The binder covers a surface made of an exposed β-strand edge, the face of a neighbouring helix and several charged loops. The target is a sensory transduction regulator from Cellulomonas marina, or possibly one domain of it, and the binder is a 92-residue minibinder. All structures and binding effects here are inferred by computation, not observed.

Target sequence: MARISTVSAEDVARSSDAVARSFVEESPAGWVSAELVYLELGKTGEMRAFTTGPDGRTVRVKMPMSTVDAFDSLRAAMFRPGEGAWFTATCRISAERRVSFNFDFDSEPAFSSEISLGHVLEEMQTYPRDDAHTPVWLADRLVAAREWEQRV

Starting binder: MSEERAPRRAEVRSNLDEDGSVLEVRRTGSNGSVAYFALSAPIDIDDEEDARLLDAAMGPHDGTPEERAELRELARRLAEKHGTPLEIEEEE

Co-folded model of the target and the binder:
């Protein structure tokens, strides 16, 4: 019996809770809603956090390191062999203490900077996908990345 | 042109507090199907069965009839456990 599957299920529940709770506990007080965006591909990641106050004004804030760690753990826990891991997660926290998560497993993540071919290779080494679960943009990047690798 | 698969997506909503929570799940399979259910039940992240339902709800799916049926069965078991109604909506 594989302990990985049992630990993975518990890790998903605890990591998703930790994302929201760590942000509530460690972010500056005074907001009524928040939006957290986490992107990862290979060893590169990008995080954005926004809070909205009672006056309706939205400001960008620093995502706490505990929240970043929780997102990273959540991604690892949600991985399924052959199916990959999500590239983009959004967590929304509202004034009514409602929490929502949105996961996109396949769309090209909207990084603010160009992604290196090395990170594409790292992603497939760490979180492999079979062909049926490899979107076209990723498949194209993999062809280019393997050609790049062969030059070495 | 029309052979491109849809992005797999999952949306999960719950309360931060454990009292009176509602679990709503909406997911889109690579075949373009959309599945939705809503369950008025307290989700206990320390309960193994509740954790497995949340994991299944958040995981990647293609939207096959088999995958949708498995998710529905987990949701039905949770609803029965708590004696609460379960709302399900599916699209082809």
């Amino acid at each position: 019996m594989a302990r990985i599957s049992t630990v993975s299920a518990e890790d998903v529940a605890r990591s998703s809770d930790a994302v929201a709770r760590s942000f509530v506990e460690e972010s500056p007080a005074g907001w009524v809603s928040a939006e957290l965006v986490y992107l990862e591909l290979g060893k590169t990641g990008e995080m954005r956090a926004f809070t909205t106050g009672p006056d309706g004004r939205t400001v960008r804030v620093k995502m706490p390191m505990s929240t970043v760690d929780a997102f990273d753990s959540l991604r690892a826990a949600m991985f399924r062999p052959g199916e990959g891991a999500w590239f983009t997660a959004t967590c929304r926290i509202s004034a009514e203490r409602r929490v929502s998560f949105n996961f996109d497993f396949d769309s090209e993540p909207a990084f603010s900077s160009e992604i290196s071919l090395g990170h594409v290779l790292e992603e497939m080494q760490t979180y492999p996908r079979d062909d049926a679960h490899t979107p076209v943009w990723l498949a194209d990047r993999l062809v280019a990345a393997r050609e790049w690798e062969q030059r070495v | 042109m029309s052979e491109e698969r849809a992005p797999r997506r999952a949306e999960v909503r719950s309360n931060l507090d454990e009292d009176g929570s509602v679990l709503e799940v909406r997911r889109t399979g690579s075949n373009g199907s959309v599945a939705y259910f809503a369950l008025s039940a307290p989700i206990d992240i320390d309960d193994e069965e509740d954790a497995r339902l949340l994991d299944a709800a958040m995981g990647p799916h293609d939207g096959t009839p088999e995958e949708r049926a498995e998710l529905r069965e987990l949701a039905r078991r949770l609803a029965e456990k708590h004696g609460t109604p379960l709302e399900i909506e599916e699209e082809e």

In the starting model, the binder's first strand pairs with the target strand around V99, F101 and F103. The binder's first helix and nearby loops lie against the target helix bearing A9, V12 and A13. Each round mutates the best design so far, initially the starting binder, and is compared with it.

Round 1 makes R8M, which is predicted to be very harmful. The binder's R8, in the loop before the first strand, forms salt bridges with target E83 and D106 and packs against F105 and H133. With methionine, the binder has no reliable placement. Methionine has length but no charge, so the lost pairing with the acids is a likely cause.

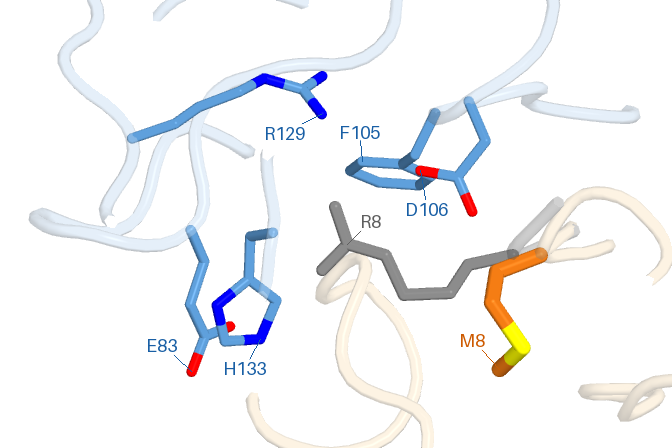
R8M beside target E83, F105, D106, R129 and H133, with the old side chain gray, the new one orange and target residues blue. Each close-up shows one of several predicted models, with close polar atoms joined by dashes; the description keeps to bonds found in a majority of the models.

In round 2, R9I+D46Q+P60L underperforms badly in silico. The mutations remove the binder's salt bridges from R9 to target D104 and from D46 to target R14, along with a proline resting on target R80, E83 and F105. No convincing complex emerges, and the blame cannot be divided.

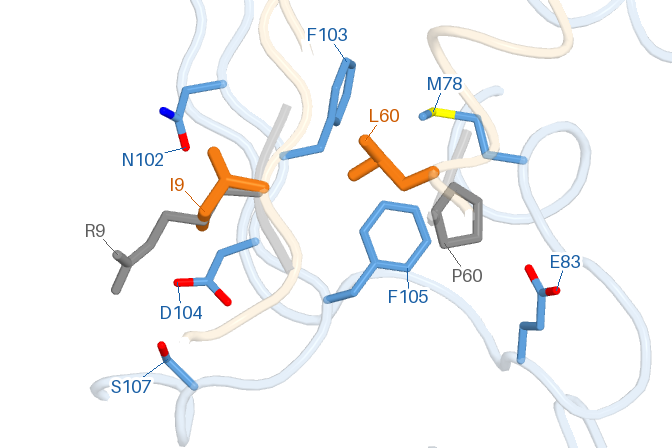
P60L and R9I near target E83, D104 and F105.

Round 3 brings R9K+A51G+D62N, far inferior by the score. Lysine keeps the charge facing target D104, glycine may loosen the binder's first helix, and asparagine neutralizes a loop residue that hydrogen-bonds to target H133. These look like modest changes, yet together they leave the binding mode uncertain.

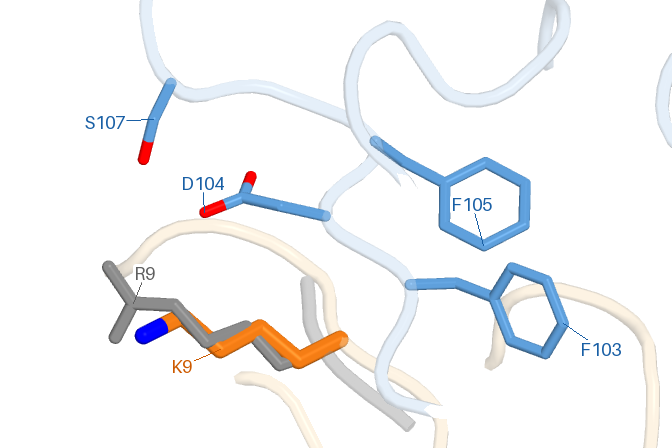
R9K with target F103, D104, F105 and S107.

P60E, in round 4, is predicted to be strongly harmful, and again no dependable complex forms. Glutamate replaces a compact, rigid ring that packs against target R80, E83 and F105. It may both loosen the binder's loop and repel target E83.

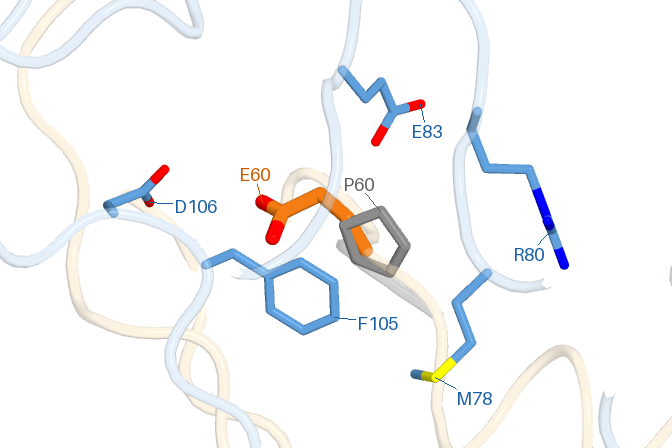
P60E laid onto the earlier design's pose, near target R80, E83 and F105.

Round 5 combines R8V+N15W+L54I and underperforms by a wide margin in silico, with no trustworthy placement. Valine cannot make arginine's salt bridges, tryptophan adds bulk where the binder only grazed target R97 and R98, and isoleucine reshapes a contact with target A13. Given round 1, losing the arginine could be enough.

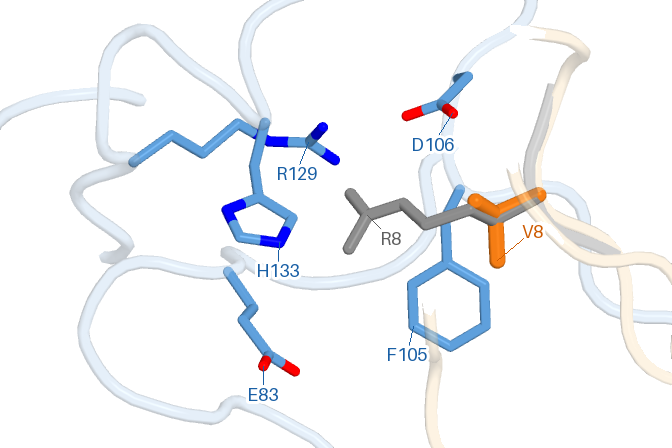
R8V among target E83, F105, D106 and H133.

For round 6, R8S+R13E+G59A is much inferior by the score. Serine is polar but short and uncharged, a poor substitute between target E83 and D106. The other mutations reverse a charge over target S100 and add a methyl group near target M78 and F105. The model finds no firm pose, so their separate effects are unknown.

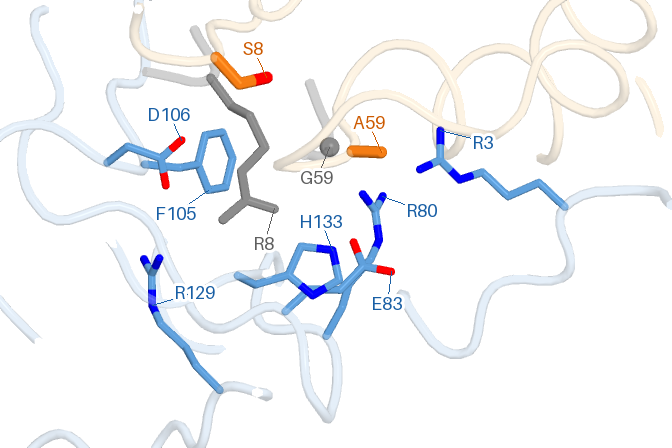
R8S and G59A near target R80, E83, F105 and D106.

Round 7 tests R8L alone, and it is predicted to be very harmful. Leucine could in principle pack on target F105, but the complex is no longer confidently modelled. As with methionine, a hydrophobic side chain appears unable to replace the charged one.

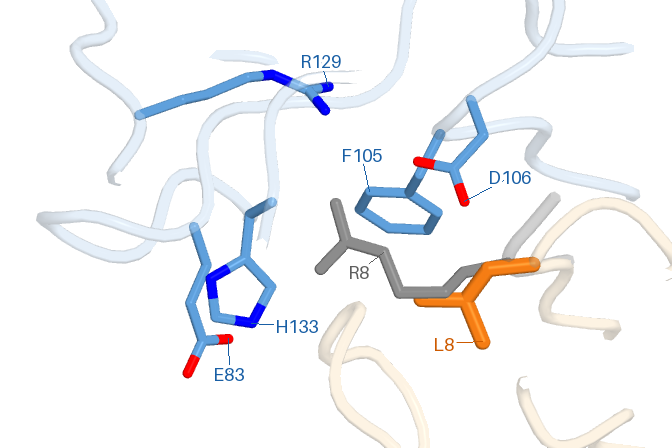
R8L beside target E83, F105, D106 and H133.

In round 8, S14Q outperforms the starting binder in silico. Serine and glutamine at this position in the first strand make the same backbone hydrogen bond with target V99, so the contacts do not explain the gain. S14Q is carried forward as the best design so far.

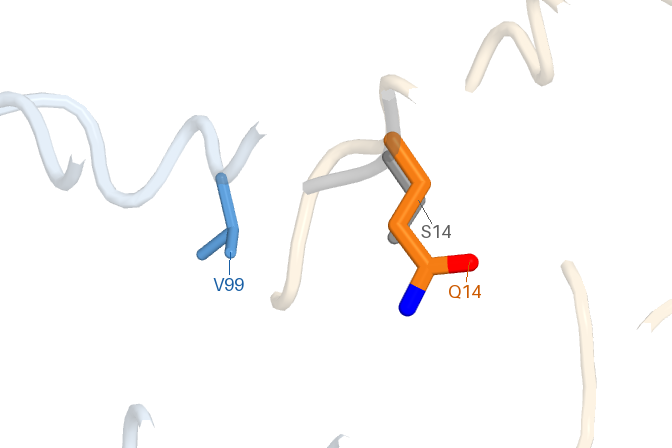
S14Q opposite target V99.

Round 9 applies Q14L+D46R+L54M, which is inferior by the score. Leucine keeps the backbone bond to target V99, and methionine still packs on target A13. The arginine gives up the salt bridge to target R14 and only brushes E10, making the charge reversal a plausible culprit. Elsewhere, binder E11 loses its packing on target N102, while binder D17 regains a starting salt bridge to target R97.

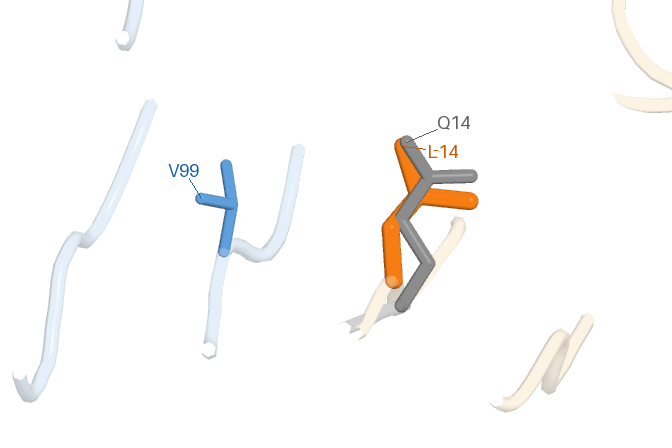
Q14L opposite target V99.

Q14S+I45P+D55A, in round 10, is predicted to be harmless but no improvement, and is not kept. Serine preserves the strand pairing, and proline packs on target A13 and R14 where isoleucine met A13 and D17. Alanine still touches target A9 and V12, while the salt bridge to target R80 gives way to hydrogen bonds from the binder's backbone. Neither the glutamine nor that bridge seems indispensable, though opposing effects could cancel.

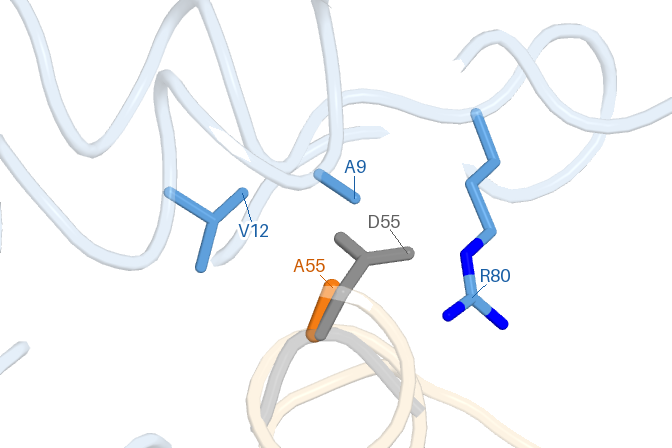
D55A with target A9, V12 and R80.

Round 11 introduces A51D, which underperforms in silico. The alanine, in the binder's first helix, packs on target A9 and E10. Aspartate gains a hydrogen bond to the backbone of target A13 but sits close to target D11, and binder D55 loses contact with target A9. Repulsion between the acids probably outweighs the new bond.

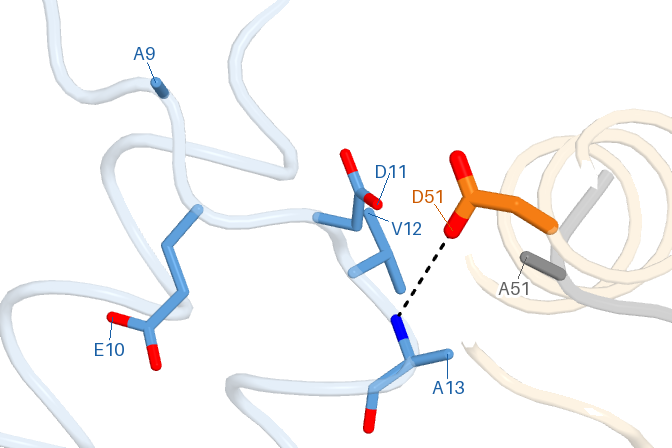
A51D beside target A9, E10, D11 and A13.

In round 12, A10S is level by the score and is set aside. Either residue pairs with target F103 through the backbone, which suggests why the added hydroxyl matters little. The salt bridge from binder D17 to target R97 reappears without a clear benefit.

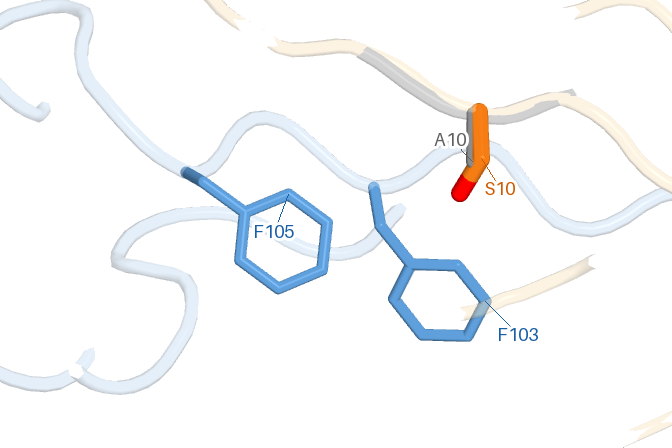
A10S near target F103 and F105.

Round 13 makes A10S+R13T+T84S, which is predicted to be helpful and becomes the best design so far. The binder's R13 lay close to the like charge of target R98. Threonine, well suited to strands, instead packs on target R98 and S100 and hydrogen-bonds to S100. Binder E11 also gains a bond to target S100, the backbone of binder V22 bonds to target R98, and binder D17 pairs with target R97. Since A10S alone was neutral and binder position 84 has no steady target contact, R13T is the likeliest contributor, although it is never tested alone.

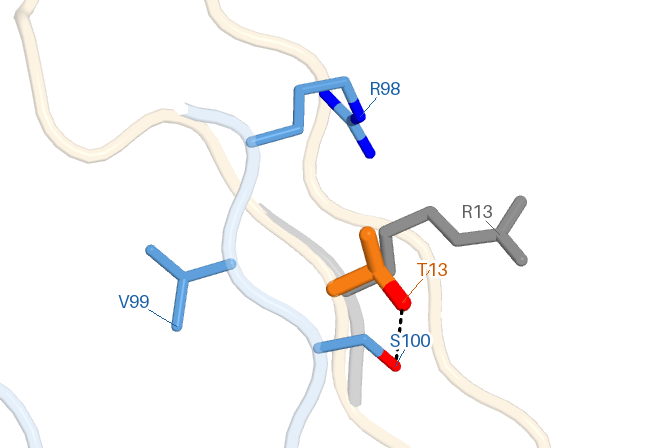
R13T facing target R98, V99 and S100.

R5L, in round 14, performs about equally in silico and is not adopted. Near the binder's N-terminus, arginine hydrogen-bonds to the backbone of target A132, which leucine hardly reaches. Binder D62 also stops packing on target H133. These peripheral contacts appear to contribute little.

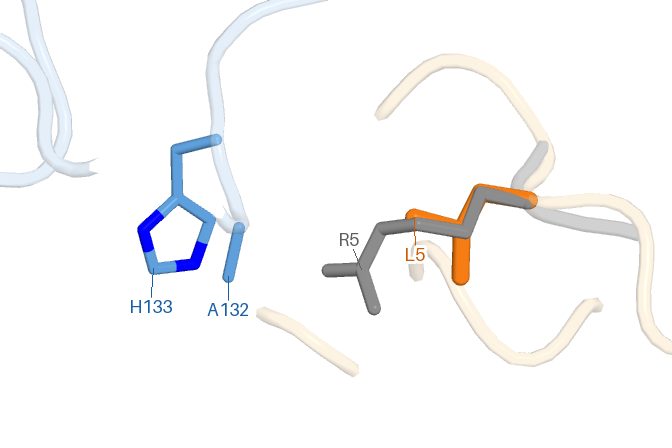
R5L near target A132 and H133.

Round 15 tries L16I+I45L+L54I, and it is inferior by the score. The binder's L16 packs on target R21, R97 and V99, with backbone bonds to R21 and R97, whereas isoleucine only skims E96 and R97. Binder E11 and N15 also lose hydrogen bonds to target S100 and R98. The other two substitutions retain contact with target A13, so branching close to the backbone at binder position 16 may be what disturbs the strand's end.

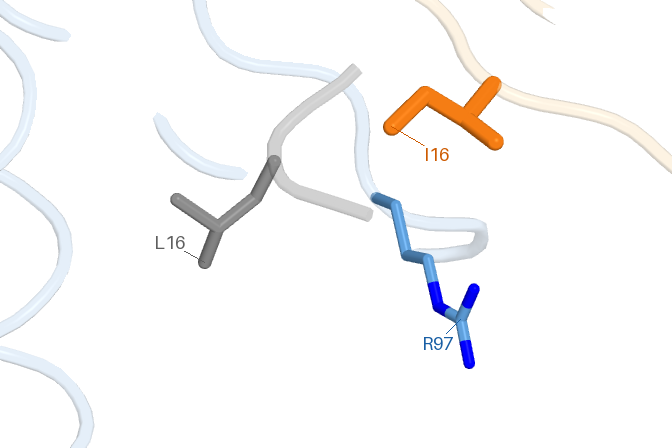
L16I near target R97, with the old binder laid onto the new pose.

In round 16, R8N+D55Q+M58I is predicted to be severely harmful. Asparagine retains the backbone bonds to target F105 and D106 but loses the salt bridges to E83 and D106 and the packing on H133. Glutamine still lies on target A9 and V12, and isoleucine keeps target F103 while trading S16 for V12 and M78. Binder hydrogen bonds to target R98 also disappear. The result fits a need for the arginine side chain, without isolating it.

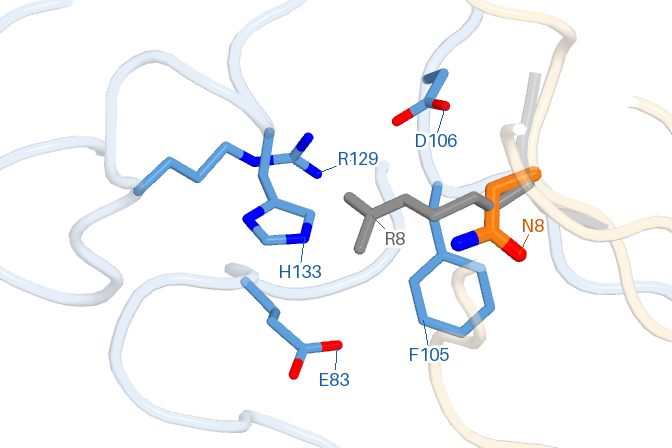
R8N among target E83, F105, D106 and H133.

With round 17, R5K+E11Y+G59A underperforms in silico. Lysine keeps the bond to target A132, and alanine makes only slight contact with target R80 and F105. Tyrosine packs on target S100 and N102 but forfeits glutamate's hydrogen bond to S100, and binder T13 switches its own bond from target S100 to R98. Disrupting this polar network may explain the decline.

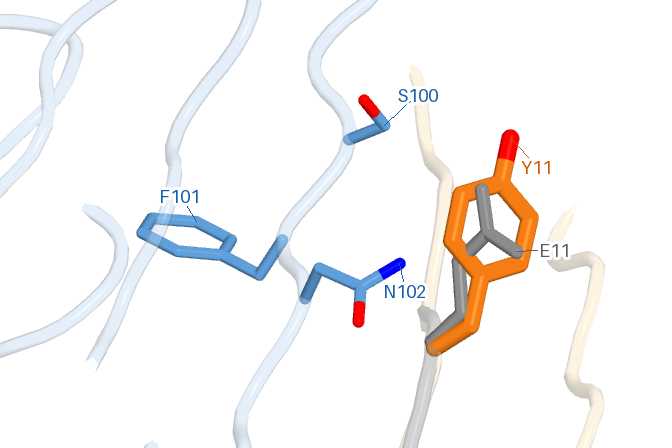
E11Y over target S100, F101 and N102.

The best design overall comes from round 13 and carries A10S+R13T+S14Q+T84S. It is far superior to the starting binder by the score, and its interface is predicted with confidence.

Final binder: MSEERAPRRSEVTQNLDEDGSVLEVRRTGSNGSVAYFALSAPIDIDDEEDARLLDAAMGPHDGTPEERAELRELARRLAEKHGSPLEIEEEE

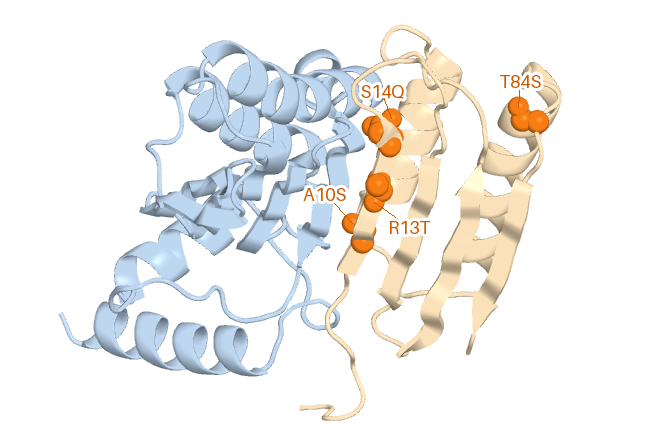
The whole final complex, with the target pale blue, the binder pale orange and side chains that differ from the start as orange spheres.

The predictions favor a binder that extends the target's sheet, with binder positions 10, 12, 14 and 16 pairing through the backbone with target F103, F101, V99 and R97. The clearest side-chain preference is arginine at binder position 8, between target E83 and D106, since every variant lacking it fares far worse. Proline at binder position 60, against target F105, is also strongly preferred to glutamate.

With less certainty, the models favor hydrogen-bonding residues such as binder E11 and T13 over target S100, leucine at binder position 16, and the opposite charges of binder R9 and D46 facing target D104 and R14. Glutamine at binder position 14 helps for reasons that remain unclear. Against the target helix, the final binder places the nonpolar I45, A51, L54 and M58, with some apparent latitude at position 45, while peripheral position 5 tolerates leucine. The predictions argue against uncharged residues at binder position 8, acids at positions 51 and 60, and probably positive charges beside target R14 or R98.